Substitutions in a nanobody against an archease domain-containing protein

The target is an archease domain-containing protein from a Candidatus Acetothermia bacterium.

Target sequence: MEEIIIQRDEQNRILGLTGRGMEEGSLATTSTLHFLQATISSMTDYLHVTPDFSVGKELHLVVDRSDSHLNREIDAIMETLVIGLKMLAKEYPGDFVVHEATVSIRV

Starting nanobody, numbered sequentially along the chain: QVQLVESGGGVVQTGDSLMLSCTVSGHTLSRYTVGWFRQTPRKQREFVAAISSSGDDTIYGNSVKGRFTVSRDNAKNMVYLRMNSLKPEDTAVYFCAVSLFQVYYATRPSFLQYWGQGTQVTVSS

The predicted pose of the binder on its target:
Amino acid sequence: MEEIIIQRDEQNRILGLTGRGMEEGSLATTSTLHFLQATISSMTDYLHVTPDFSVGKELHLVVDRSDSHLNREIDAIMETLVIGLKMLAKEYPGDFVVHEATVSIRV
Amino acid sequence: QVQLVESGGGVVQTGDSLMLSCTVSGHTLSRYTVGWFRQTPRKQREFVAAISSSGDDTIYGNSVKGRFTVSRDNAKNMVYLRMNSLKPEDTAVYFCAVSLFQVYYATRPSFLQYWGQGTQVTVSS
């Protein structure tokens, strides 16, 4: 069972994601990795920001929002990724699930 | 932009050894998984070897296992492919490429984000 957890702030902006249960040879894993590669490359090559990430048997990605002028572009890229992952979950309902969690930072 | 440069290709005889080098201009290789691939004009790109960003993990293609060794020197910003016991079947253009993913995923060309231009290796009978 592959599981992706999308992490959002209280304003619904995507902060990042975590994933586990990735398996070599799985079509769901292969598709997830291609979406992630395109997403990360869009940020590094087009926006010139570098997310903090690791991609192995577990996935971790933390979006770099340090330049607030790029938030709209980052949101468009990340929301496209989330839509793609949810489409994969519909294709592989026994093998792949996407959940969302809100991360609260109390001041 | 990330620009990879291979070097060390050439014409050698069957049984010879050769060492290829890969570096990147304007960036450090130390955060990347590095893979080596090879291609002949009529075949798809074949996975040769990959090494993790730390250098602790390596993977080899079945056709080169035991003959080729991938290594890296992060202080020199270099990755190497030592090719021993070369055969005519090893004749190809050799490419280095980098992935942001762990080494486990570096065997598929589609998971490599940046590629070098390649260096020709020709092994005569």

Every structure described here, and every gain, loss or lack of change in affinity, is a computed estimate rather than a measurement.

Round 1 introduces T107R into the nanobody's CDR3, and the substitution is predicted to be tolerated, with little change in affinity. T107 has no consistent contact with the target, whereas the longer, positively charged arginine forms a salt bridge with target E24. Meanwhile, nanobody S110 stops packing against target H34, which may offset the gain. The starting design remains the current lead.

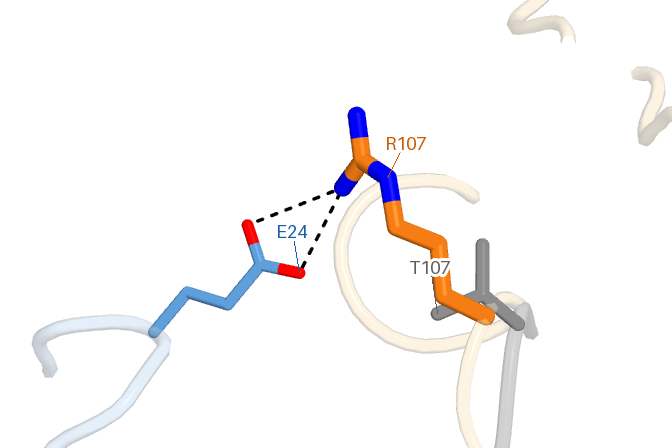
T107R beside target E24, with the old side chain in gray, the new one in orange and target residues in blue. Throughout, dashed lines are the polar contacts of just the one model drawn; only those that persist from model to model count as bonds in the text.

Round 2 pairs Y104G/R108Q in CDR3, and predicted affinity decreases. In the current lead, Y104 lies against target E24 and hydrogen bonds to it, while R108 hydrogen bonds to target T30. Glycine removes the first side chain and glutamine shortens the second. The variant cannot be placed reliably on the target, so neither loss can be singled out.

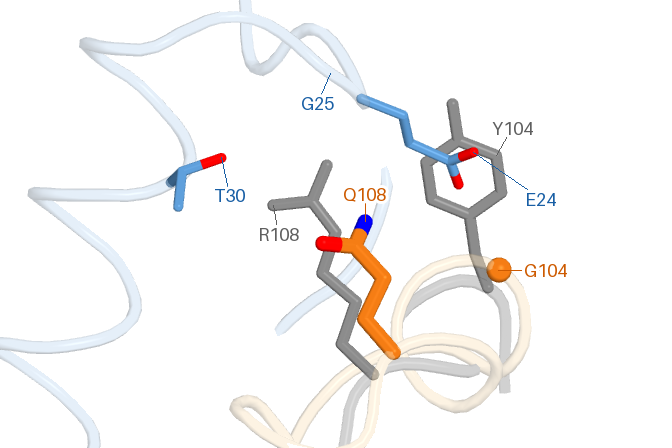
Y104G/R108Q with target E24, G25 and T30.

In round 3, Y104F/F111Y is predicted to be damaging. Position 104 loses the hydroxyl that can bond to target E24. Position 111 gains one where the phenylalanine rests on T30, L33 and H34 of a target helix. Either could be costly, but the variant's binding geometry is too uncertain to say which.

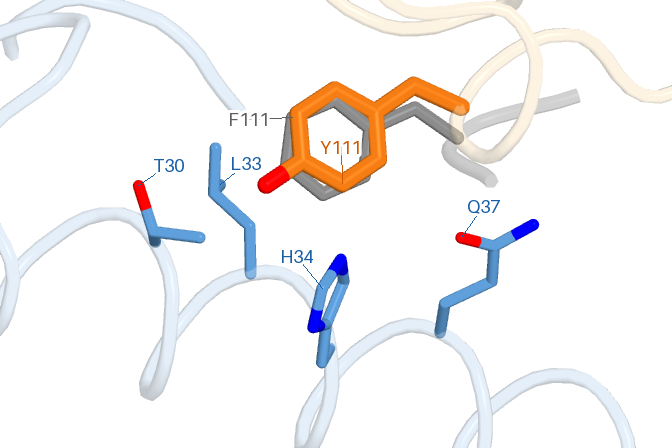
F111Y with target T30, L33, H34 and Q37.

Round 4 combines R31I/Y105F/F111S and lowers predicted affinity. R31, in CDR1, has no regular partner on the target. Y105, in CDR3, touches target L33 and G56 and hydrogen bonds to the G56 backbone, which a phenylalanine side chain cannot do. Serine at 111 also gives up most of the surface that covers the helix. These are plausible costs, though no dependable model of the complex confirms them.

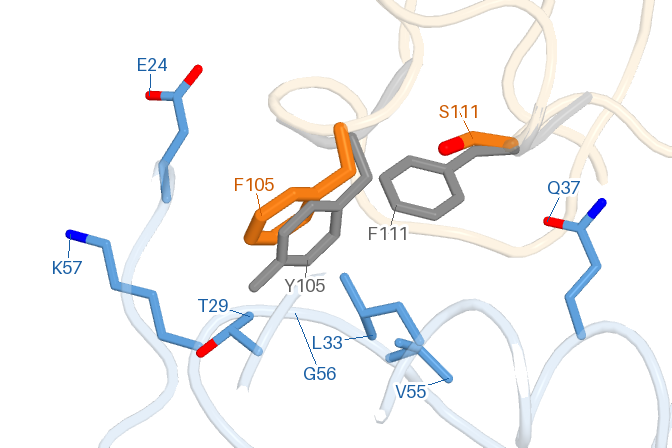
Y105F/F111S, laid onto the current lead's pose, with target residues including L33, Q37 and G56.

With F101Y/F111Y/Y114L in round 5, predicted affinity falls. Nanobody F101 sits against target L33, Q37 and V55, and Y114 hydrogen bonds to target D45. The substitutions add polar groups to rings in largely nonpolar contacts and remove the hydroxyl available to D45. Burying a hydroxyl without a partner is generally unfavorable, but with the variant's position unresolved, that remains a conjecture.

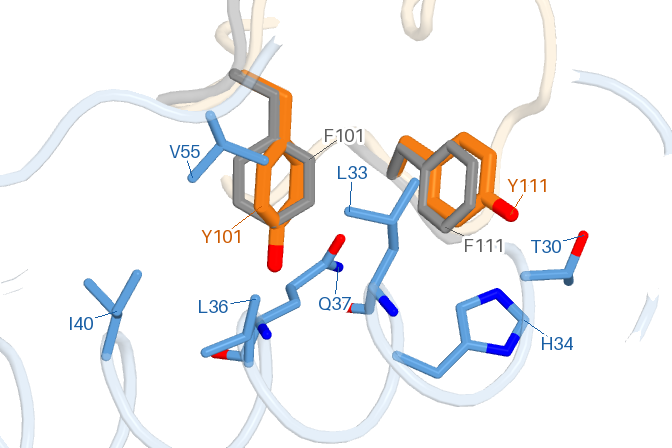
F101Y/F111Y, laid onto the current lead's pose, with target residues including L33, H34, Q37 and V55.

Round 6 tests R31T/Y105F/Q113N, which is predicted to be damaging. Alongside the CDR1 change, it removes the Y105 hydroxyl again and shortens Q113, a CDR3 residue that leans on target Q37. No trustworthy arrangement emerges. The recurrence of Y105F makes it a suspect, although other substitutions accompany it each time.

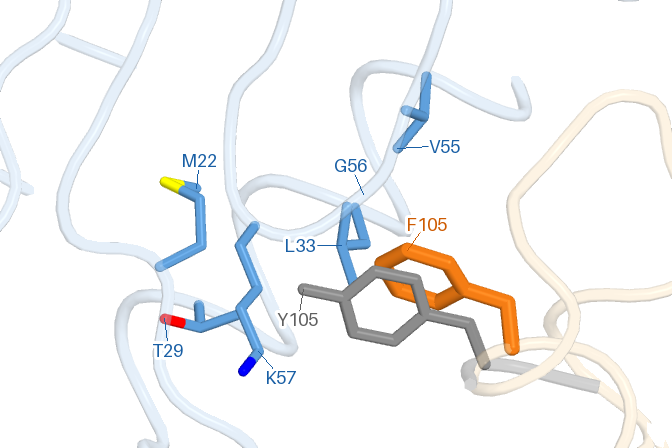
Y105F, laid onto the current lead's pose, with target residues including L33, V55 and G56.

Round 7 makes Y104N alone, and predicted affinity decreases. Asparagine can form hydrogen bonds, but it lacks the reach and broad face that tyrosine presents to target E24. Although the new contacts cannot be established, this isolated change suggests that polarity is not enough at position 104.

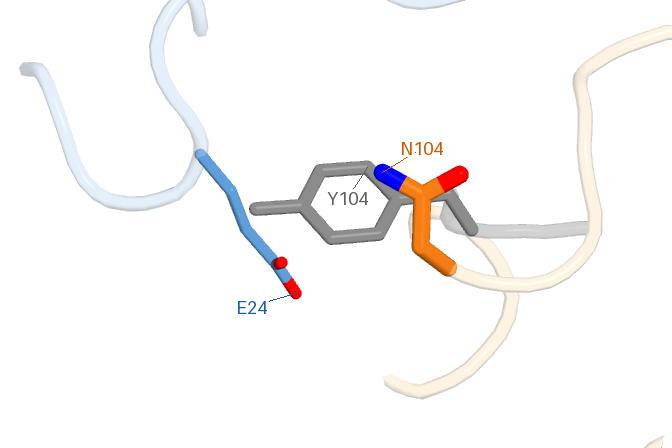
Y104N beside target E24.

For F101W/Q102Y in round 8, the prediction is a loss of affinity. In the current lead, the backbone of Q102 hydrogen bonds to the backbone of V55 in a target strand, and the residue rests against target V55 and G56. Enlarging both F101 and Q102 may crowd this part of CDR3, but the modelled complex is too uncertain to show a clash.

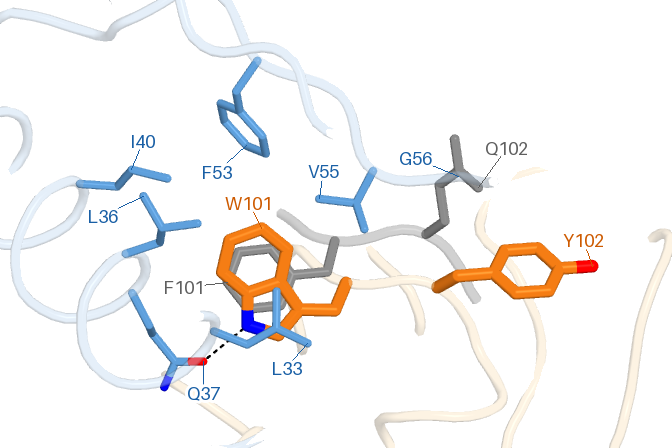
F101W/Q102Y with target residues including L33, F53, V55 and G56.

Round 9 brings together Q102G/Y104G/Y105F, and the combination is predicted to be damaging. It strips away the side chains beside target V55 and E24, along with the hydroxyl able to reach the target G56 backbone. Adding glycines may also loosen the loop. The variant has no well-defined placement, and the starting design is still the current lead.

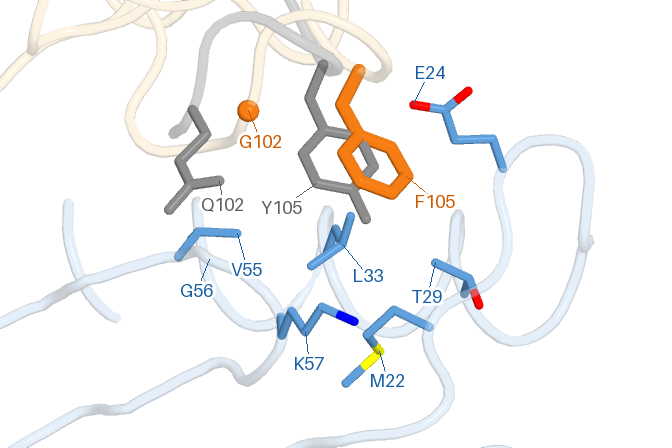
Q102G and Y105F with target residues including E24, L33, V55 and G56.

Round 10 takes Q102G by itself, and predicted affinity increases greatly. The glycine makes no lasting target contact, giving up the backbone bond to V55, so the benefit seems to come from its neighbors. Nanobody F101 now reaches target F53, Y104 meets target G25, and Y105 leaves target G56 to hydrogen bond to the G25 backbone. R108 loses its bond to target T30. Glycine's flexibility may let CDR3 settle differently. The result also points to Y104G, Y105F or both as the trouble in round 9. Q102G is carried forward in the current lead.

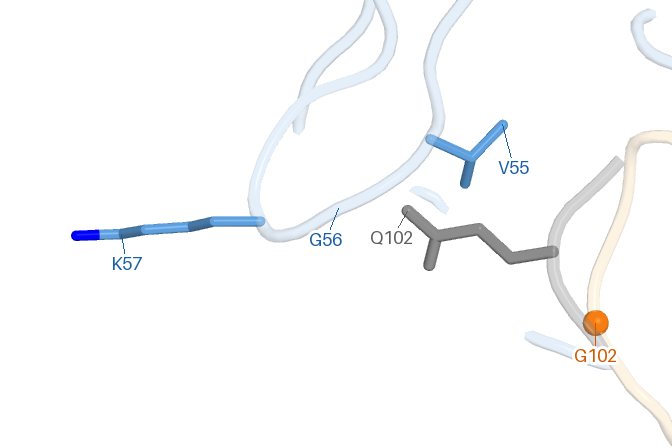
Q102G with target V55, G56 and K57.

In round 11, F111L reduces predicted affinity. Leucine keeps the contacts with target L33 and H34 but no longer reaches T30, which nanobody R108 now touches. Elsewhere, the hydrogen bonds from Y105 to the target G25 backbone and from Y114 to target T44 disappear. In this arrangement of the loop, the phenylalanine may help hold other residues in place.

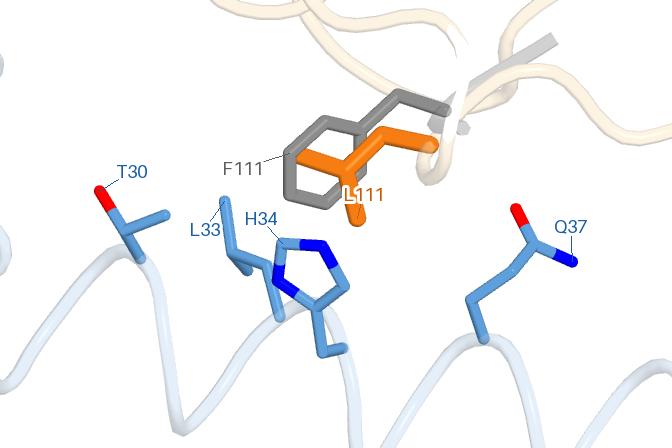
F111L with target T30, L33, H34 and Q37.

Round 12 tries Y104K, which is predicted to be severely damaging. A positive charge might seem suited to target E24, yet the lysine only lies against it and forms no salt bridge. The contact with target G25 is lost, as is the bond from neighboring Y105 to the G25 backbone. The tyrosine ring probably supports this stretch of the interface in a way that a flexible chain cannot.

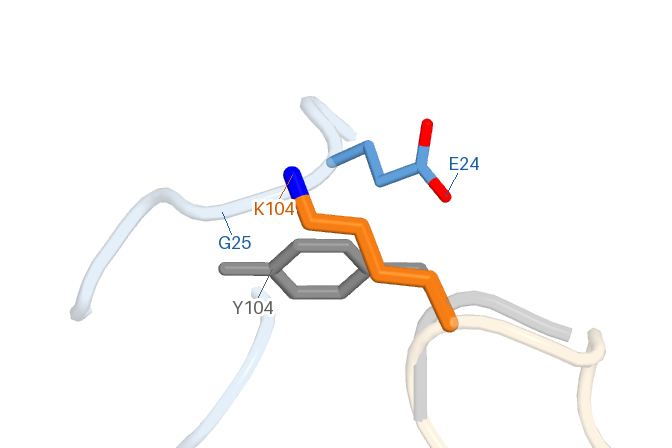
Y104K with target E24 and G25.

Y104V/S110R follows in round 13, and predicted affinity drops sharply. Valine offers a short, branched side chain where tyrosine spans target E24 and G25. Arginine puts bulk and charge where the small S110 nestles against target H34 and hydrogen bonds to it. Both look like poor matches, but without a credible bound structure their effects cannot be separated.

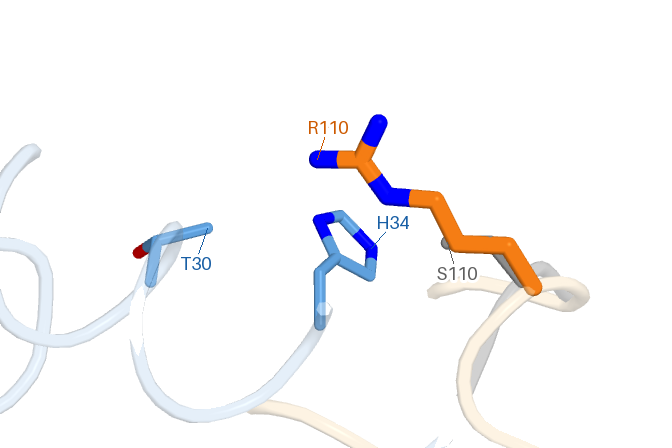
S110R, laid onto the current lead's pose, with target T30 and H34.

Round 14 introduces L100M/Y104L/Y105R and is predicted to be damaging. Methionine at CDR3 position 100 keeps leucine's contacts with target I40 and F53 and adds Q37. R105 forms a salt bridge with target E24 and still touches L33, and S110 gains a backbone hydrogen bond to target Q37. However, L104 loses target G25, and position 105 loses both target T30 and the bond to the G25 backbone. The contact of F101 with target F53 and the bond from Y114 to target T44 also go. The new interactions apparently fail to cover these losses.

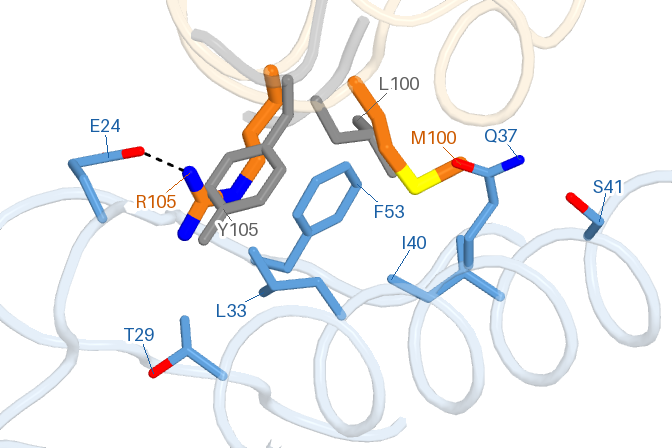
L100M and Y105R with target residues including E24, L33, I40 and F53.

In round 15, L100W/T107R is predicted to be advantageous. The large tryptophan ring covers target Q37 as well as I40 and F53, and nanobody Q113 gains a hydrogen bond to target D45. F101 lets go of target F53, and Y114 loses its bond to target T44. R107, like the threonine before it, has no stable target contact here. Broader packing at 100 is an attractive explanation, but L100W is not tested alone. Both substitutions join Q102G in the current lead.

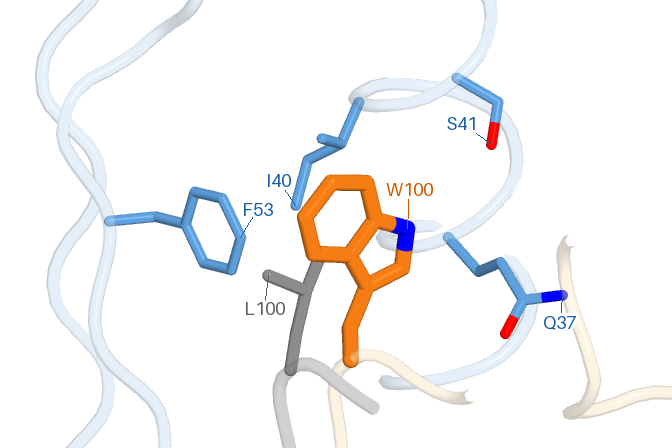
L100W with target Q37, I40, S41 and F53.

Round 16 makes Y104G/Q113Y, and predicted affinity declines. G104 only grazes target E24, while Y113 rests on target S41 without glutamine's hydrogen bonds to S41 and D45. Nanobody Y105 loses its bond to the target G25 backbone and its contact with T30. W100 does gain a hydrogen bond to target S41 and contact with T50, and F101 reaches target L36, but these additions evidently do not compensate.

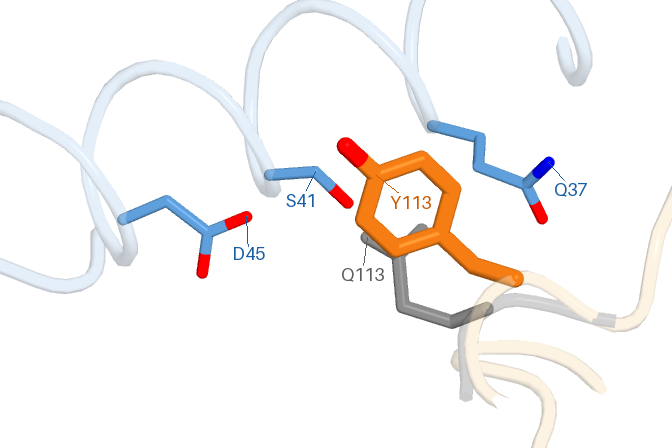
Q113Y with target Q37, S41 and D45.

With G102Q/R108N/F111L in round 17, predicted affinity increases. The restored Q102 regains its backbone bond to target V55 and its packing against V55 and G56. Nanobody Y104 moves from target G25 to G56 and hydrogen bonds to the K57 backbone, Y105 releases target G25 and T30, and W100 adds contact with target S41. N108 only brushes target T30, much as arginine brushes T30 and H34, and L111 retains just L33 of phenylalanine's helix contacts.

Each of Q102G and F111L had the opposite implication when tested alone: glycine was preferred at 102 and phenylalanine at 111. Their effects therefore seem to depend on the rest of the loop, and no single substitution can be credited here. This variant becomes the current lead.

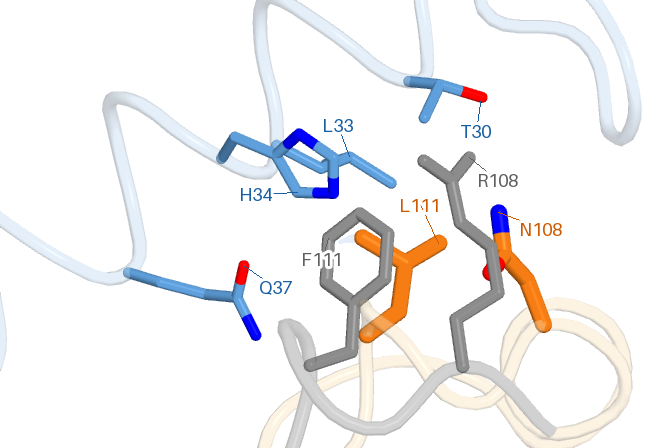
R108N and F111L with target T30, L33, H34 and Q37.

Round 18 tests Y105K, and the predicted loss of affinity is large. In the current lead, Y105 fits among target E24, T29, L33 and G56 and hydrogen bonds to the G56 backbone. Lysine's contacts cannot be assigned with confidence. As with arginine in round 14, a positive charge near target E24 appears to be a poor exchange for a ring that both packs and bonds. Tyrosine stays.

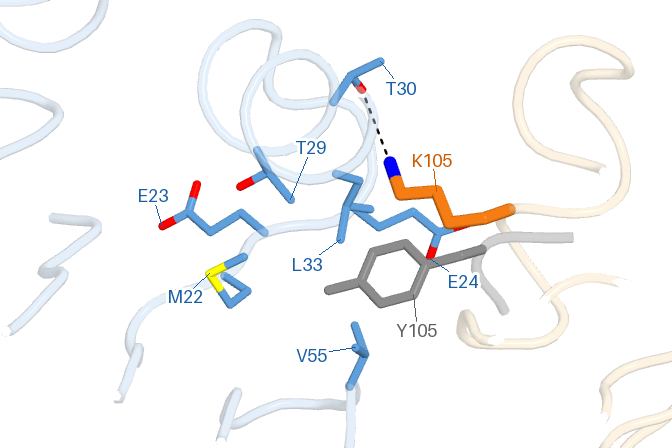
Y105K with target residues including E24, T29, T30 and L33.

The best design overall is the round 17 variant, which carries L100W/T107R/R108N/F111L relative to the start, with glutamine back at 102. Its predicted affinity is far higher than that of the starting nanobody, and its interface is modelled with confidence.

Final sequence: QVQLVESGGGVVQTGDSLMLSCTVSGHTLSRYTVGWFRQTPRKQREFVAAISSSGDDTIYGNSVKGRFTVSRDNAKNMVYLRMNSLKPEDTAVYFCAVSWFQVYYARNPSLLQYWGQGTQVTVSS

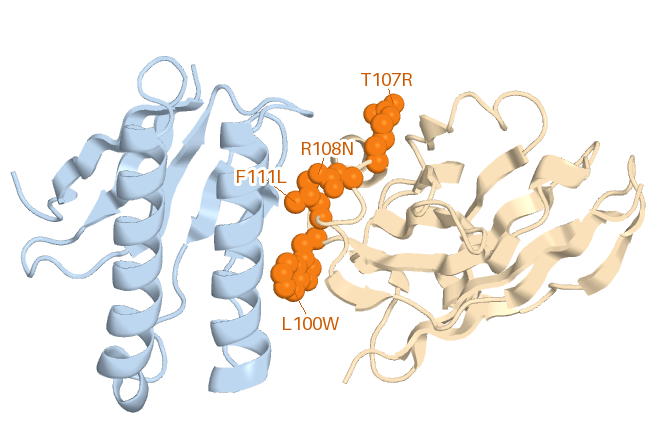
The whole final complex, with the target in pale blue, the nanobody in pale orange and side chains that differ from the start as orange spheres.

The predictions favor a binder whose CDR3 spans the target's helical face, the neighboring strand and the loop around E24. Large hydrophobic side chains suit the middle of this site: nanobody W100 lies over target Q37, I40, S41 and F53, and F101 over L33, Q37 and V55. Position 111 is best kept nonpolar against target L33, with the choice of phenylalanine or leucine depending on the surrounding loop. At 102, glutamine pairs its backbone with target V55, although glycine is strongly favored in the starting background.

The clearest predicted preference is for tyrosine at nanobody positions 104 and 105. In the best design, both rings touch target E24 and G56, and the residues hydrogen bond to the backbones of target K57 and G56, respectively. Every variant that replaces either tyrosine has lower predicted affinity. The models also support keeping the small, polar S110 against target H34 and Q113 beside target Q37, though these are changed only in combinations.

Positive charge for target E24 is best placed at nanobody position 107, where arginine forms a salt bridge in the best design, even though it is predicted to be neutral on its own. The predictions argue against trading either tyrosine for a charged or smaller side chain, and against assuming that a substitution keeps its effect once the rest of CDR3 has changed.